# Side-chain swaps in a nanobody against a head decoration protein

An alanine, the first of three in a row along a strand, offers little more than a methyl group and its backbone to an approaching binder. It belongs to a head decoration protein from Micrococcales, at a site that combines strands bearing small and nonpolar side chains with loops bearing acidic ones.

Target sequence: MPGIVSKTLGSGDFRWLLHTHGIRDAVTTAMLDVSTFTKATHYPDGYFKSGLIVNIADPKAVKPFTGAAGEKLAFLMGDHETDGVEDRAAAFLFHGSIRTGFLPVSANLPAAAPAGFYFTAGV

Starting nanobody: QLQLVESGGGLVQAGGSMRLSCAASGFLDYYEMGWHRQAPGKQRELVAKIFNDLPKYDDSVKGRFTISRDNTKNTVYLQMNSLKVEDTAVYYCAAEDALRRRKETYWGQGTQVTVSS

This is the structural model for those sequences.
Amino acid sequence: MPGIVSKTLGSGDFRWLLHTHGIRDAVTTAMLDVSTFTKATHYPDGYFKSGLIVNIADPKAVKPFTGAAGEKLAFLMGDHETDGVEDRAAAFLFHGSIRTGFLPVSANLPAAAPAGFYFTAGV
Amino acid sequence: QLQLVESGGGLVQAGGSMRLSCAASGFLDYYEMGWHRQAPGKQRELVAKIFNDLPKYDDSVKGRFTISRDNTKNTVYLQMNSLKVEDTAVYYCAAEDALRRRKETYWGQGTQVTVSS
């Protein structure tokens, strides 16, 4: 089933990612600072959803994206289970083309795409 | 599934140097790699990890140990300098798949490092 989930991208809904061309150079690994996230907003079902927006300015402690100055936007690659306490490694897209209408959490997403991103509302 | 094999351990005099290697059975893309150690009767503790070329070290080894990786060889290294008797332990390579839904760490079998006075 094209467009559902690829083993190379992780699990979950990847419809927010317009295409995968050049993806190996657009994804980095970093550490989720899980305690800075809120269950009701970010993981109500016990996992972070693919496409979660984050601030990756400090790759040792990735935090929720708020839109504040100095934050660096990135997108979570694949669903990640969490107990809400233990930090865990994850992969993040730091440049690429985004279908913003498919994002799981879009609060604080800037209207204009930051450098390295292209936003479209398309399905 | 990813398999990890450590090598390079052995006996070394205090103040000496040693390099550990961890050969992986597959590509290390999207894995966070690290080294842990376990001394007899103690819990396994983090020594160093590396996320996308950014290392992080336990305070006890900063300035003495260097973690690095070569993704073209699917290999992670730990260069250990100025070794102390307290560094004596079994050293384990660890990998965490950053794309996996469930958090899971893959471990090697370990390599013994013994530092004699």
């Amino acid at each position: 089933m094209p467009g559902i989930v690829s083993k190379t991208l992780g699990s979950g809904d990847f419809r927010w990612l317009l295409h995968t061309h050049g993806i190996r150079d657009a994804v980095t690994t970093a550490m989720l600072d899980v305690s800075t996230f809120t269950k009701a907003t970010h993981y109500p079902d016990g996992y972070f959803k693919s496409g979660l927006i984050v601030n990756i300015a400090d790759p040792k402690a990735v935090k929720p994206f708020t839109g504040a100055a100095g934050e660096k936007l990135a997108f979570l690659m694949g669903d990640h289970e969490t107990d809400g306490v233990e930090d865990r490694a994850a992969a993040f897209l730091f440049h690429g083309s985004i279908r913003t209408g498919f994002l799981p959490v879009s609060a604080n997403l800037p209207a204009a795409a930051p450098a390295g991103f292209y936003f479209t509302a398309g399905v | 599934q990813l398999q990890l094999v450590e090598s390079g351990g052995g006996l070394v005099q205090a103040g000496g140097s040693m390099r550990l290697s961890c050969a992986a059975s597959g590509f290390l893309d999207y894995y966070e790699m690290g080294w842990h150690r376990q001394a007899p009767g103690k819990q396994r503790e983090l020594v160093a990890k590396i996320f996308n070329d950014l290392p992080k070290y336990d305070d006890s080894v900063k300035g003495r140990f260097t973690i690095s990786r070569d993704n073209t060889k699917n290999t992670v290294y730990l260069q250990m300098n100025s070794l102390k008797v307290e560094d004596t332990a079994v050293y384990y390579c660890a990998a965490e798949d950053a794309l996996r839904r469930r958090k899971e760490t893959y471990w090697g079998q370990g390599t013994q490092v013994t530092v004699s006075s």

That alanine is target A89. Numbering is sequential along each chain and follows no antibody scheme. All structures and effects described here come from computation, and none has been measured. Each variant is made from and compared with the baseline, the best design so far.

## P55->W

This CDR2 swap is predicted to weaken binding sharply. Binder P55 only grazes target K60, yet with tryptophan the nanobody cannot be placed reliably. So faint a contact explains little, and proline may instead be shaping the loop.

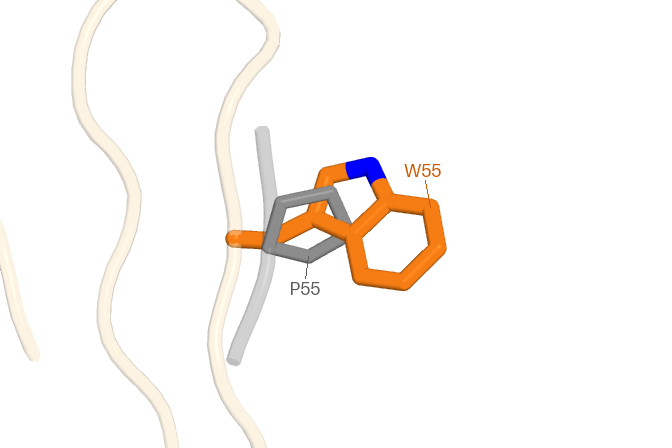
P55->W is laid onto the earlier design's pose, with the old side chain gray, the new one orange and no target residue (blue in other close-ups) near enough to draw. The close-ups each come from a single predicted structure, whose polar contacts are dashed; a bond that most other predictions lack is treated as absent in the text.

## E96->A

Predicted affinity is far lower with alanine at this CDR3 position. Binder E96 rests against target A89 and hydrogen-bonds to its backbone. A methyl group cannot make that bond, which may be why the variant finds no dependable binding mode.

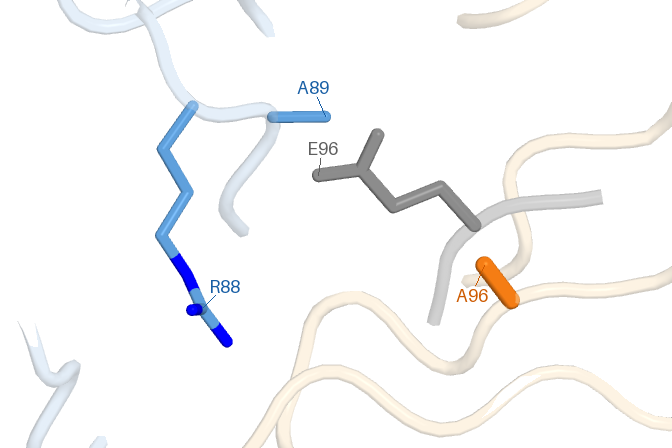
E96->A beside target R88 and A89.

## A98->Y

Tyrosine here is expected to hurt badly. Binder A98, in CDR3, nestles against target T29, A89 and A90, while its backbone hydrogen-bonds to target H80 and the backbone of A91. The variant yields no convincing complex, suggesting that a ring is too large where the chains approach so closely.

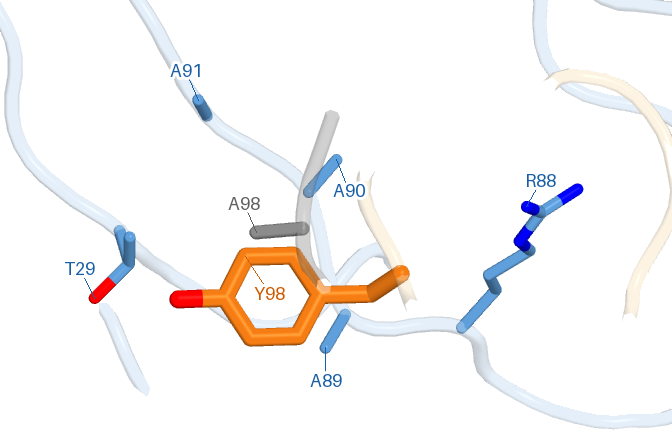
A98->Y with target T29, R88, A89, A90 and A91.

## E96->W

This swap is predicted to weaken binding, though less severely than alanine does. The glutamate that bonds to the backbone of target A89 is again gone, and the nanobody's placement is again uncertain. Bulk apparently cannot substitute for it.

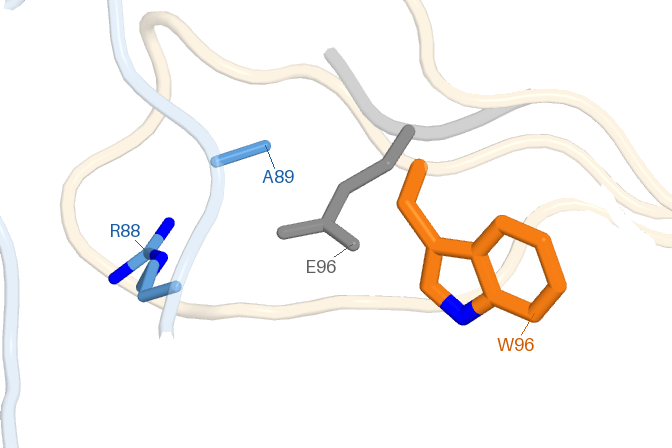
E96->W next to target R88 and A89.

## L99->V/R100->Y

Together, these CDR3 swaps give a much lower predicted affinity. In the baseline, binder L99 leans on target A91, and the backbone of binder R100 hydrogen-bonds to target R88. The variant has no trustworthy pose, and the blame cannot be assigned to either swap alone.

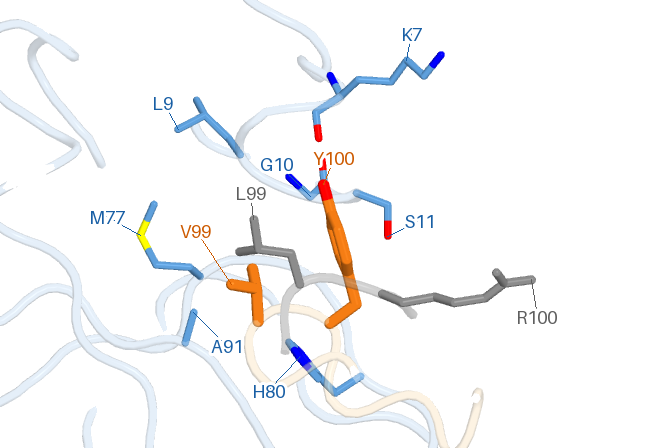
L99->V/R100->Y laid onto the earlier design's pose, with target K7, L9, G10, S11, M77, H80 and A91.

## R101->Y

Predicted affinity is essentially unchanged. Binder R101, in CDR3, lies against target Y47 and forms salt bridges with target D79 and E81. Tyrosine gives up the charge but keeps the packing and the backbone hydrogen bonds to target E81 and R88. It also reaches target H80, while binder N52 gains a bond to the backbone of target T29. These gains may offset the loss, and the baseline keeps arginine.

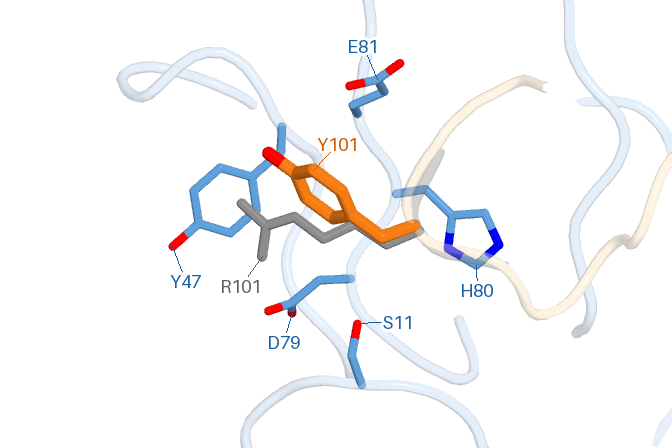
R101->Y among target S11, Y47, D79, H80 and E81.

## F51->L

This CDR2 swap is predicted to strengthen binding greatly. Binder F51 touches target M31 and K60, whereas leucine settles against target T29, A30, M31 and A89. The smaller, branched side chain seems to fit the strands better than a flat ring, even though binder E32 loses its packing against A89. The variant becomes the baseline.

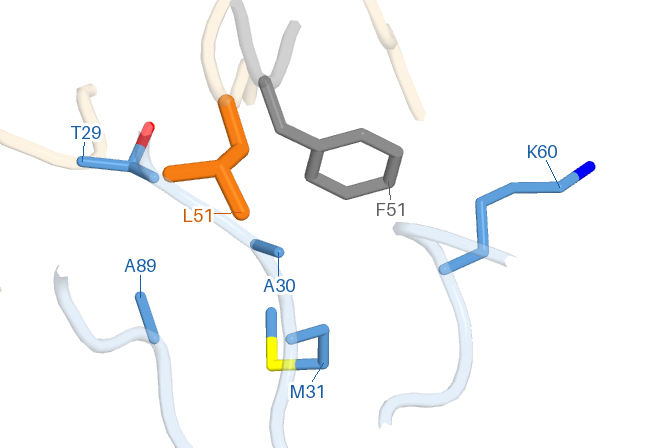
F51->L with target T29, A30, M31, K60 and A89.

## F27->L

The same exchange in CDR1 is expected to make little difference. Neither side chain holds a lasting contact with the target, so leucine presumably has nothing to gain. Binder F27 stays.

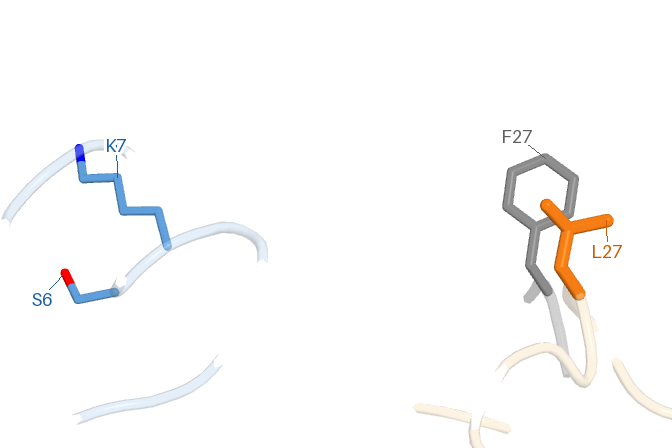
F27->L near target S6 and K7.

## E32->L

Leucine at this CDR1 position is expected to help. Binder E32 only brushes target M31 and A89, while leucine packs against them. These nonpolar side chains probably prefer a hydrocarbon neighbor to a carboxylate, which is costly to strip of water. Elsewhere, binder E96 recovers its bond to the A89 backbone, while binder Y30 and L51 slip off target T29 and A89, respectively. The swap joins L51 in the baseline.

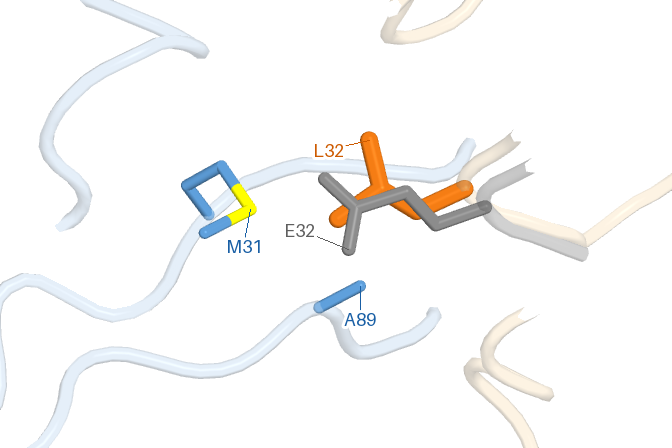
E32->L beside target M31 and A89.

## R101->H

With histidine here, predicted affinity is lower. The backbone bonds and the packing against target Y47, D79 and E81 survive, but the salt bridges do not. Tyrosine loses them without penalty on the earlier baseline, so charge alone is an unlikely explanation. The smaller ring may seat CDR3 differently, since binder A98 loses its backbone bond with target A91 and binder L99 leaves that same residue.

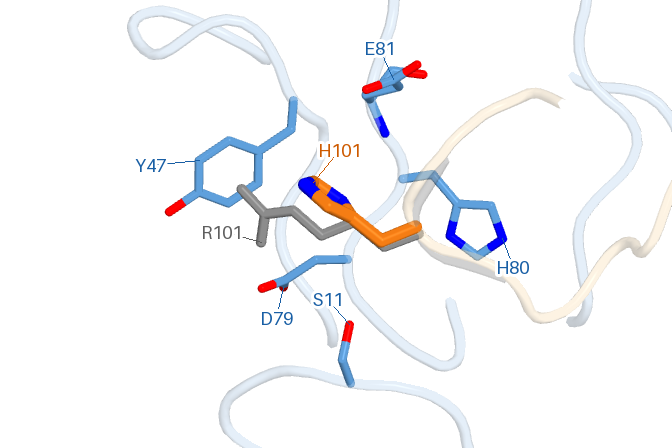
R101->H among target S11, Y47, D79, H80 and E81.

## Y30->R

This CDR1 swap is expected to hurt. Binder Y30 covers target V27 and hydrogen-bonds to the backbone of target R24, whereas arginine merely skims target T29. A charged tip is probably a poor partner for the valine. Binder A98 and L99 again lose their hold on target A91.

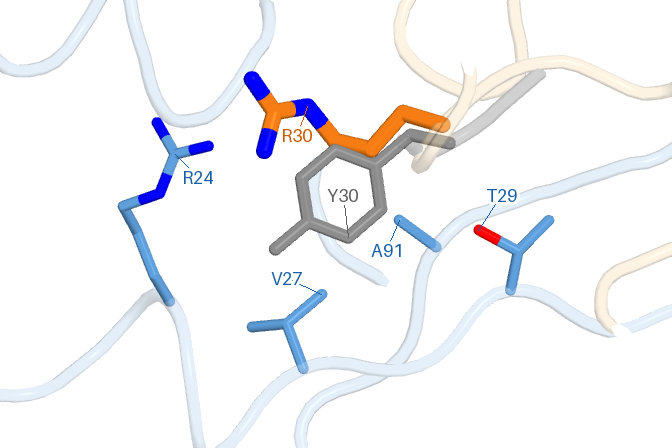
Y30->R with target R24, V27, T29 and A91.

## N52->Y

Predicted affinity falls steeply with this CDR2 swap. The short amide of binder N52 hydrogen-bonds to the backbone of target T29, while tyrosine makes no persistent contact. Its hydroxyl likely projects too far to meet the same strand.

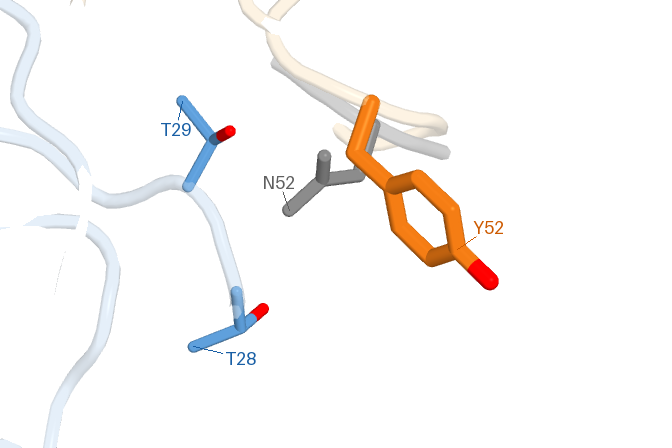
N52->Y next to target T28 and T29.

## L28->I/R100->A

This pair, in CDR1 and CDR3, is predicted to strengthen binding. Local contacts do not explain why: binder position 28 has no stable contact before or after, and A100 keeps the backbone bond to target R88. Elsewhere, binder Y30, L51 and L54 gain packing against target T29, A89 and P59, respectively, while binder N52 loses its bond to the T29 backbone. The loops may be settling differently. Both swaps enter the baseline, though neither can be credited alone.

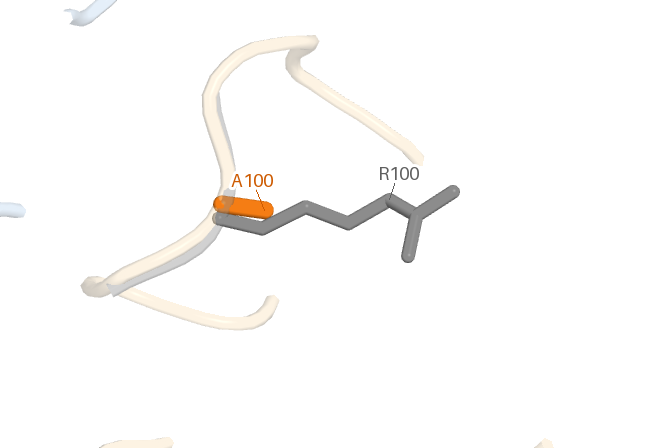
R100->A, with no target residue close enough to draw.

## Y30->M

Methionine leaves predicted affinity about level. It lies against target V27 and T29 just as binder Y30 now does. Set beside the arginine result, this suggests that nonpolar coverage matters more than the ring or its hydroxyl. The baseline retains tyrosine.

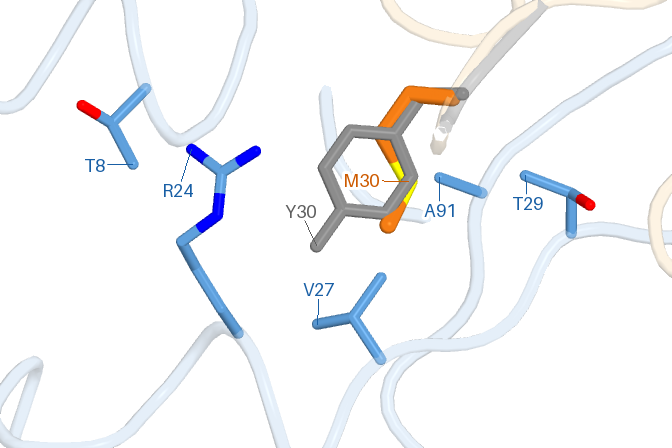
Y30->M with target T8, R24, V27, T29 and A91.

## L99->F

No clear change in binding is predicted for this swap. Binder L99 touches target T8 and A91, and phenylalanine extends that reach to target L9, G10, V27 and M77. The contacts do not reveal why the wider footprint brings no gain, and leucine remains.

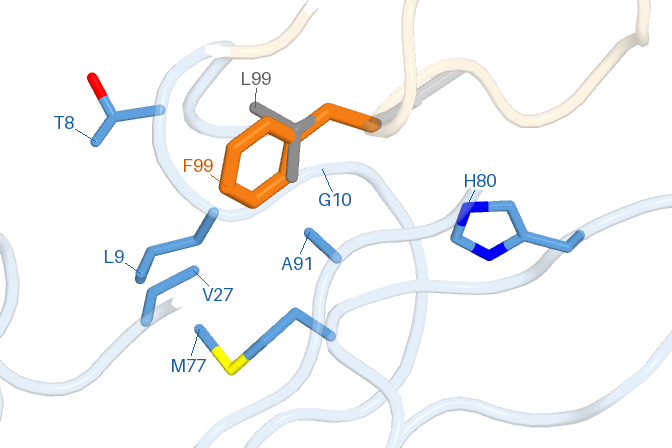
L99->F among target T8, L9, G10, V27, M77, H80 and A91.

## A98->F

Phenylalanine here is predicted to weaken binding severely. The ring contacts target T29, A89, A90 and A91, but the backbone-to-backbone bond with A91 breaks. Binder Y30 also leaves target V27 and T29 for K7. As with tyrosine at position 98, bulk appears to wedge the chains apart.

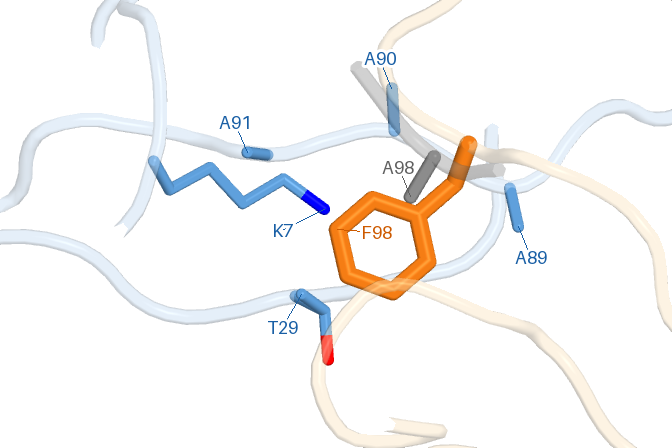
A98->F with target K7, T29, A89, A90 and A91.

## K103->G

Removing this CDR3 side chain is expected to hurt. Binder K103 forms a salt bridge with target E86, hydrogen-bonds to the backbone of target D87 and lies along target R88. Glycine keeps only a glancing contact with R88, and its flexibility may add to the cost. Lysine is kept.

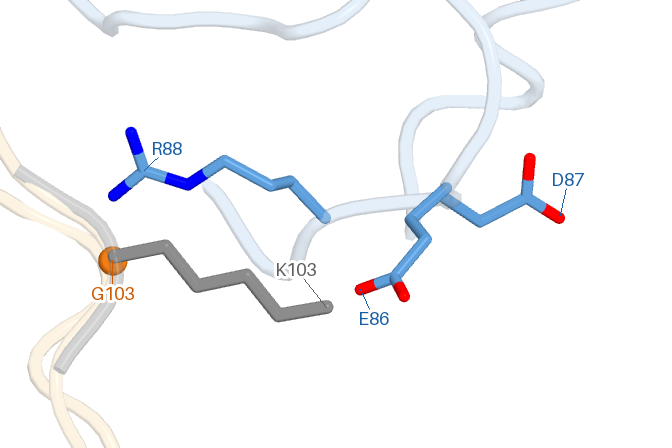
K103->G beside target E86, D87 and R88.

## The design with L28->I/E32->L/F51->L/R100->A

The best design of the series carries these four swaps. Its predicted affinity is far higher than that of the starting nanobody, and its interface is modelled with confidence.

Final nanobody: QLQLVESGGGLVQAGGSMRLSCAASGFIDYYLMGWHRQAPGKQRELVAKILNDLPKYDDSVKGRFTISRDNTKNTVYLQMNSLKVEDTAVYYCAAEDALARRKETYWGQGTQVTVSS

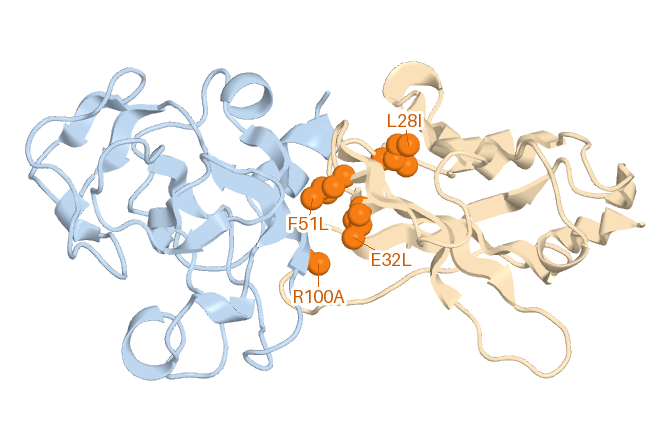
The whole final complex, with the target pale blue, the binder pale orange and the side chains that differ from the start as orange spheres.

## What this target wants from a binder

The predictions favor a CDR3 that lies close enough to bond through its backbone with target H80, E81, R88 and A91. That calls for a small residue at binder position 98, where alanine fares far better than aromatic rings. Binder position 99 accepts leucine or phenylalanine, and position 100 needs no long side chain.

Over the strands, the predictions favor nonpolar side chains of fitting shape: leucines at binder positions 32 and 51 against target M31 and A89, and tyrosine or methionine at binder position 30 against target V27 and T29.

Polar contacts complete the modelled interface. Binder N52 bonds to target T28, and binder K103 pairs with target E86. Binder position 101 takes arginine or tyrosine against target Y47, D79 and E81. Binder D29 and D97 pair with target R24 and K7, although no swap tests them.

The swaps to avoid, by these predictions, put rings at binder positions 52 or 98, arginine at 30, histidine at 101 or glycine at 103, or combine valine at 99 with tyrosine at 100. Binder P55 and E96 are also best retained, even though neither is a steady contact in the final model.